# Mutating a minibinder against a Pomacea canaliculata protein

The target is ARMADILLO BTB ARABIDOPSIS PROTEIN 1-like isoform X2, from Pomacea canaliculata.

Target sequence: MKPFNWADISNNPRFEVRDEFSDVAFVVEDQRLYVSKTVMMMHSPVFKTMFTADLGEKNLQEIPLPQKRYEVVNFLEQLYPGKGFELIRDGTLEDLLQMAEEYQAEQVFINCEQFIAKKLDRQRLEFVLSDEERR

Starting binder: MRRRRRRRFRDVEEFFEQIEELAKNPGAPPEELELVFIVFRLWVKLVRSKSHRRRSRRRIGRLLWRVIIRLLR

All structures and outcomes here are computed predictions, untested by experiment.

## 1. K45E, R53S

What happens when two basic binder residues are replaced?

Prediction: The mutant ranks far below the starting design and cannot be placed reliably on the target. Binder R53 had a salt bridge and backbone hydrogen bond with target E101. Binder K45 only grazed target Q98, but reversing its charge may repel this acidic surface.

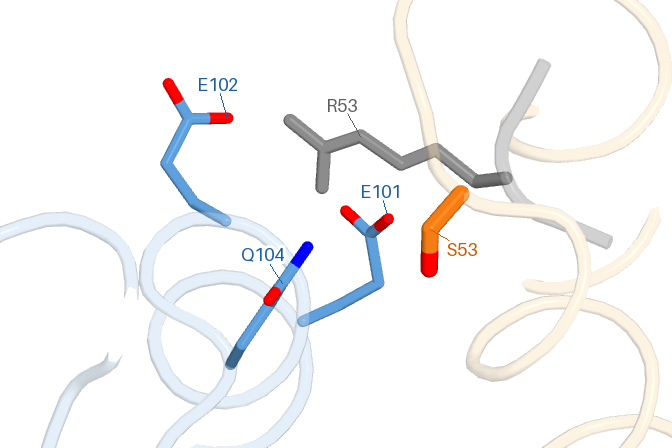
R53S overlaid on the earlier pose near target E101, with the old side chain gray, the new orange and target residues blue. Each close-up shows one of several predicted models, with close polar atoms joined by dashes; the text goes by what most predictions agree on, which may be fewer bonds.

## 2. I38T, R70K

How do threonine at 38 and lysine at 70 fare?

Prediction: Computed binding is much weaker, with no dependable pose. Binder I38 lay against target L93 and E94, where a smaller, polar threonine may pack poorly. Lysine keeps the charge that paired binder R70 with target D121.

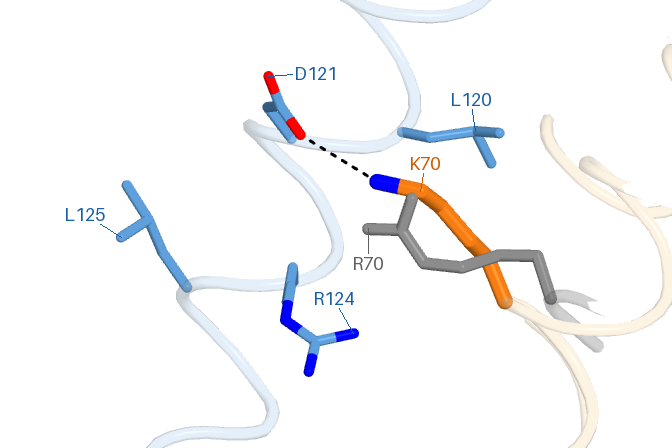
R70K beside target L120, D121 and R124.

## 3. L42Q, L46F

What if one leucine turns polar and another aromatic?

Prediction: The calculation strongly disfavors the pair and leaves the pose uncertain. Binder L42 rested on target L97 and Q98, and binder L46 on target E101. Glutamine may weaken nonpolar packing, or phenylalanine may crowd the interface.

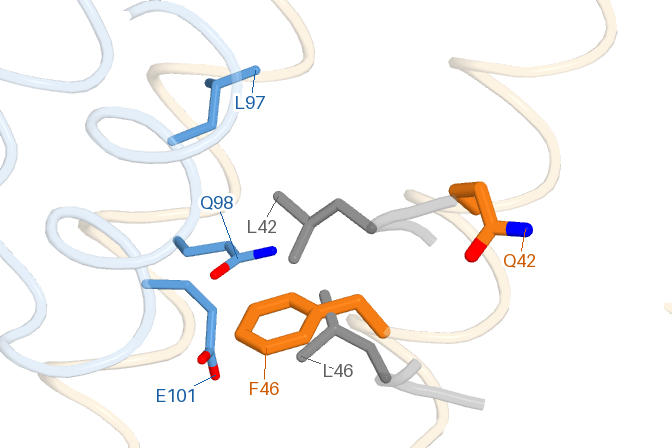
L42Q and L46F overlaid on the earlier pose near target L97, Q98 and E101.

## 4. L63M, R70E

What comes of pairing a flexible methionine with a charge reversal?

Prediction: The mutant ranks lower and lacks a reliable pose. Binder L63 packed against target E113 and I116, where methionine may fit differently. Glutamate at 70 could repel target D121, the arginine's former partner.

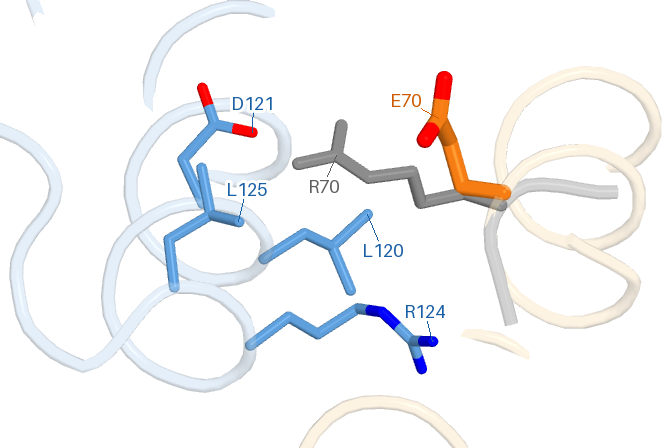
R70E overlaid on the earlier pose near target D121 and R124.

## 5. E32K, I38V, L63A

How does a new lysine combine with two smaller hydrophobic residues?

Prediction: Modelled binding is far weaker, and no clear pose emerges. Trimming binder I38 and L63 probably removes packing against target L93 and I116. Binder E32 touched target L120 and Q123, so its replacement may also contribute.

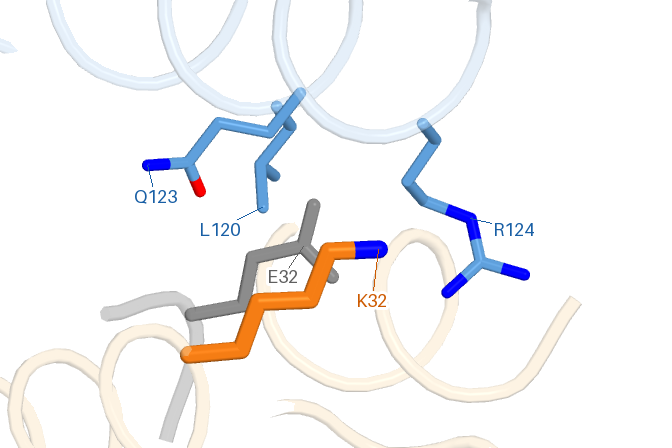
E32K overlaid on the earlier pose near target L120, Q123 and R124.

## 6. R53K, R59H, L63H

What do a lysine and two histidines do here?

Prediction: The ranking falls steeply, with the pose unresolved. Histidine, mostly neutral, is unlikely to reproduce binder R59's salt bridges to target E106 and E113. At 63 it also adds polarity where leucine met target I116.

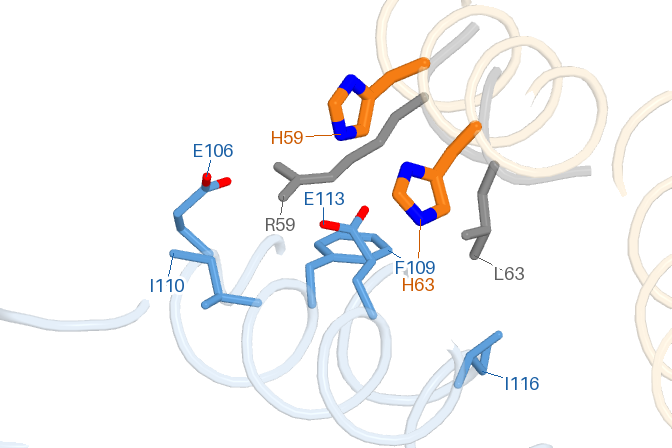
L63H and R59H overlaid on the earlier pose near target E106, E113 and I116.

## 7. W43F, R59F

How does phenylalanine fare at these two positions?

Prediction: The mutant is heavily disfavored and has no trustworthy pose. Phenylalanine cannot form binder R59's salt bridges. Binder W43 had no lasting target contact, although replacing it could affect the binder's fold.

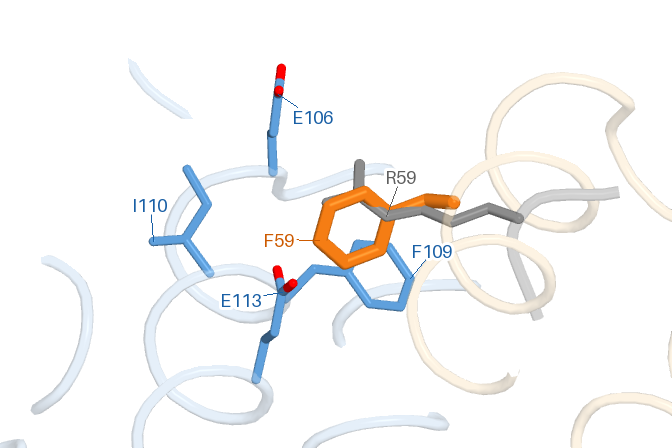
R59F beside target E106, F109 and E113.

## 8. E32D, V39I

What follows from shortening an acid and enlarging a valine?

Prediction: Computed binding is stronger, making this the current lead. Binder D32 hydrogen-bonds to target Q123, where glutamate packed against target L120 and Q123. Binder I39 brushes target L97 as well as I116. Either change could explain the gain.

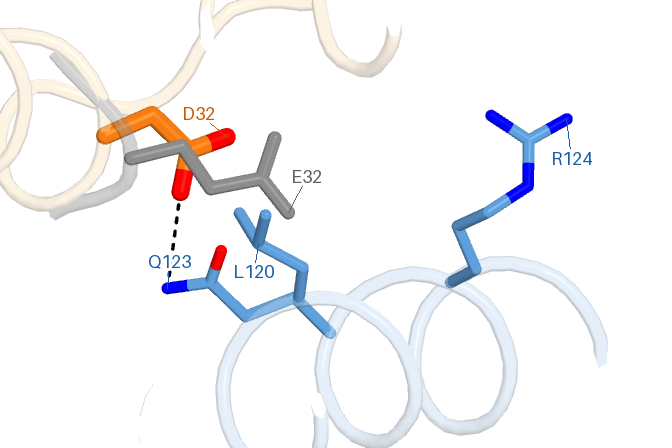
E32D beside target L120, Q123 and R124.

## 9. L42V, R55K

Do these two conservative mutations matter?

Prediction: The ranking is essentially unchanged, and neither is kept. Binder V42 retains leucine's contact with target L97 and adds target E94 and Q98, while position 55 stays unengaged. Binder R53 loses its salt bridge to target E101, perhaps offsetting the added packing.

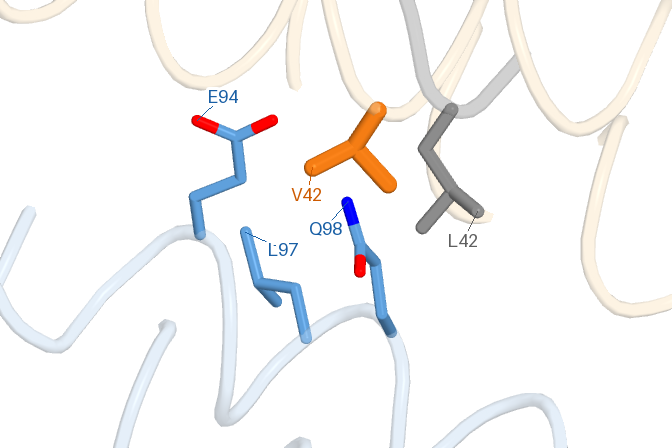
L42V beside target E94, L97 and Q98.

## 10. R53P, R70K, R73Q

What happens when three arginines are replaced together?

Prediction: The mutant ranks higher and becomes the current lead. Binder positions 53 and 70 lose their salt bridges to target E101 and D121, and 73 no longer grazes target R124. The pose shifts: binder K45 pairs with target E94, and binder S56 hydrogen-bonds to target E101. These gains may outweigh the losses, but no single mutation can be credited.

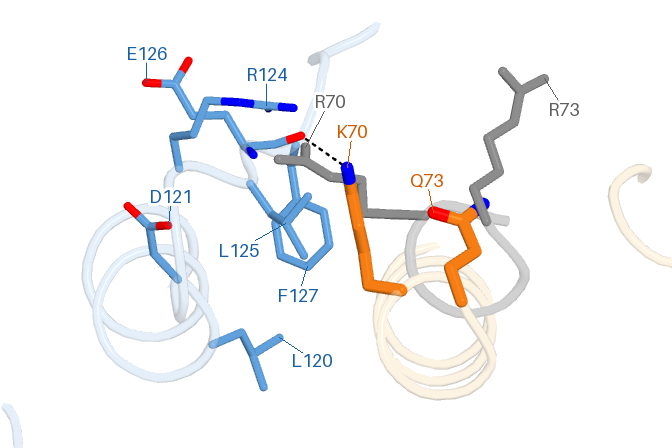
R70K and R73Q near target D121, R124 and L125.

## 11. R55K, R59F

How does the current lead respond to lysine at 55 and phenylalanine at 59?

Prediction: Expected binding is much weaker, without a settled pose. Binder R59 had bridged target E101 and E106. Its loss is the likelier cause, since binder R55 made no consistent target contact.

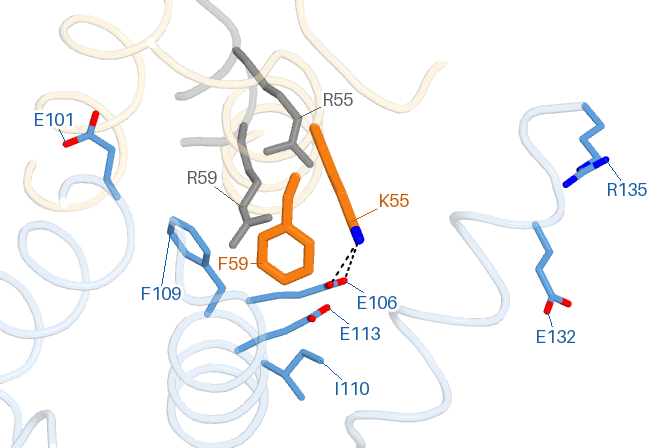
R59F and R55K near target E101, E106 and F109.

## 12. L35I, R59F, R66K

What if R59F comes with two conservative mutations?

Prediction: This combination ranks far lower, and its placement is uncertain. Besides removing binder R59's charge, it may disturb binder L35's packing on target L120 and binder R66's contacts with target E113, F127 and V128.

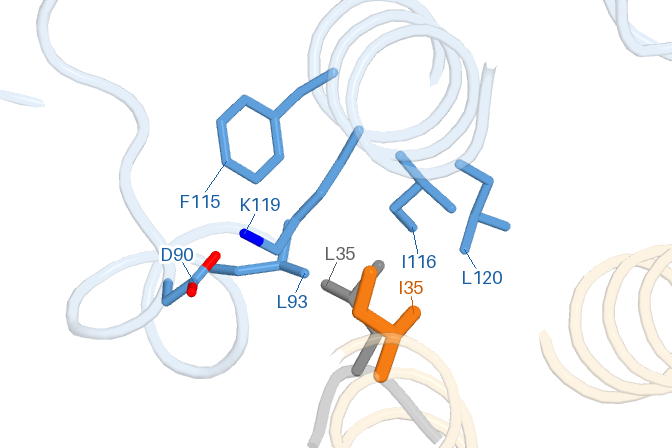
L35I beside target I116, K119 and L120.

## 13. L35I, S56A, R59Q

How does glutamine at 59 fare alongside isoleucine at 35 and alanine at 56?

Prediction: The calculation strongly disfavors them. Binder Q59 still lies against target F109 but forms no salt bridges, and binder A56 loses the hydrogen bond to target E101. Position 35 trades target L120 for I116 and K119. Packing apparently cannot replace the lost polar contacts.

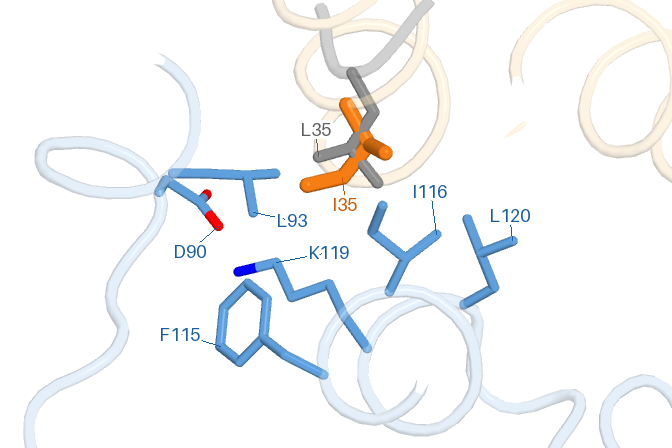
L35I near target I116, K119 and L120.

## 14. R59Y, K70V

What do tyrosine and valine do in place of two positive charges?

Prediction: Modelled binding weakens sharply. Binder Y59 keeps contact with target F109 but loses the salt bridges to target E101 and E106, probably the main cost. Binder V70 gains packing on target L120 while binder V67 loses it.

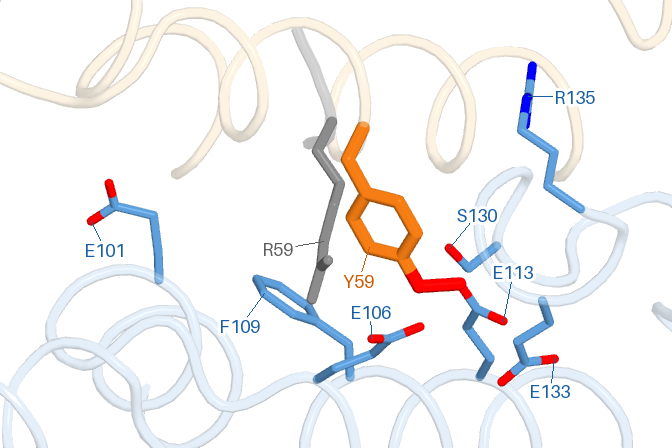
R59Y beside target E101, E106 and F109.

## 15. L46A, H52S

What is the effect of shrinking a helix residue and a loop residue?

Prediction: The calculation favors this mutant, which becomes the current lead. Binder A46 meets target E101, whereas leucine had lost steady contact, and position 52 moves its hydrogen bond from target E102 to E101. In the shifted pose, binder L42 and K45 also reach target E101. Smaller side chains may let this region settle closer.

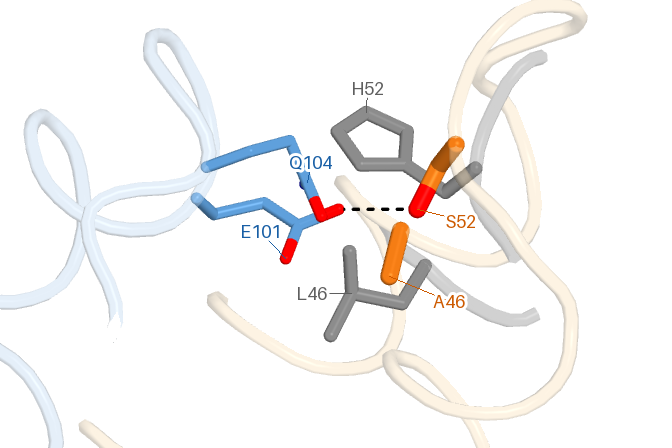
H52S and L46A near target E101 and Q104, with the old binder overlaid on the new pose.

## 16. I38A, R59F

How does alanine at 38 combine with phenylalanine at 59?

Prediction: The mutant drops far down the ranking, with no reliable pose. Alanine probably sacrifices binder I38's packing against target E94, and phenylalanine cannot keep binder R59's salt bridge to target E106.

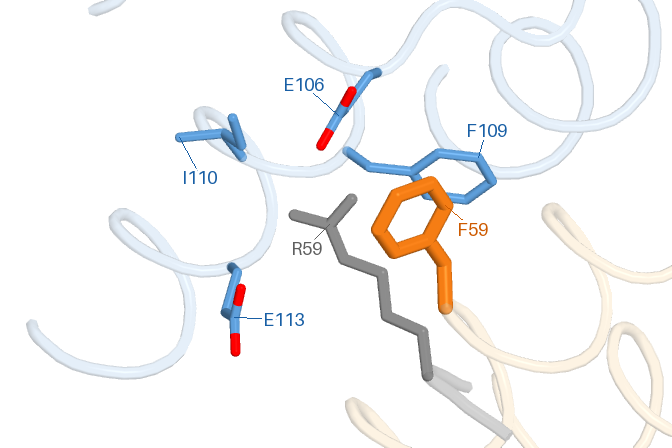
R59F near target E106, F109 and E113.

## 17. L35I, L42V, S51R

What do two beta-branched residues and a loop arginine bring?

Prediction: Computed binding is weaker. Binder I35 loses target L120, binder V42 loses target E101, and position 51 remains unengaged. Binder K45 also gives up its salt bridge to target E102, which may add to the cost.

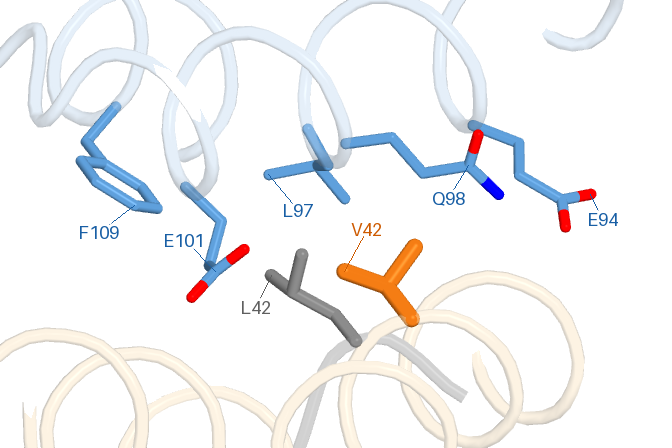
L42V beside target L97, Q98 and E101.

## What this target wants from a binder

The best design ranks far above the start and carries E32D, V39I, L46A, H52S, R53P, R70K and R73Q.

Final binder: MRRRRRRRFRDVEEFFEQIEELAKNPGAPPEDLELVFIIFRLWVKAVRSKSSPRRSRRRIGRLLWRVIIKLLQ

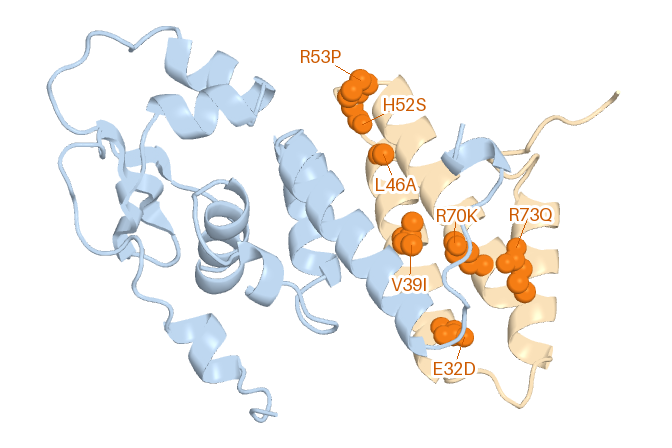
The final complex, with the target pale blue, the binder pale orange and side chains that differ from the start as orange spheres.

The predictions favor two binder helices that combine aliphatic packing with positive charges. Binder L35, V67 and L71 gather around target L120, while binder I38, L42, I60 and L63 rest on target E94, L97, F109 and E113, respectively. Binder R41, K45 and R59 pair with target E94, E102 and E106. Near target E101, the calculation favors small binder residues: A46 for packing, and S52 and S56 for hydrogen bonds.

The predictions argue most consistently for keeping binder R59. Every mutant replacing it ranks far lower, although each carries other mutations. They also disfavor combinations that shrink binder I38, replace L35 or L63, make position 42 polar, or put an acid at 45 or 70. Some salt bridges appear dispensable, since the best design does without those of binder R53 and R70.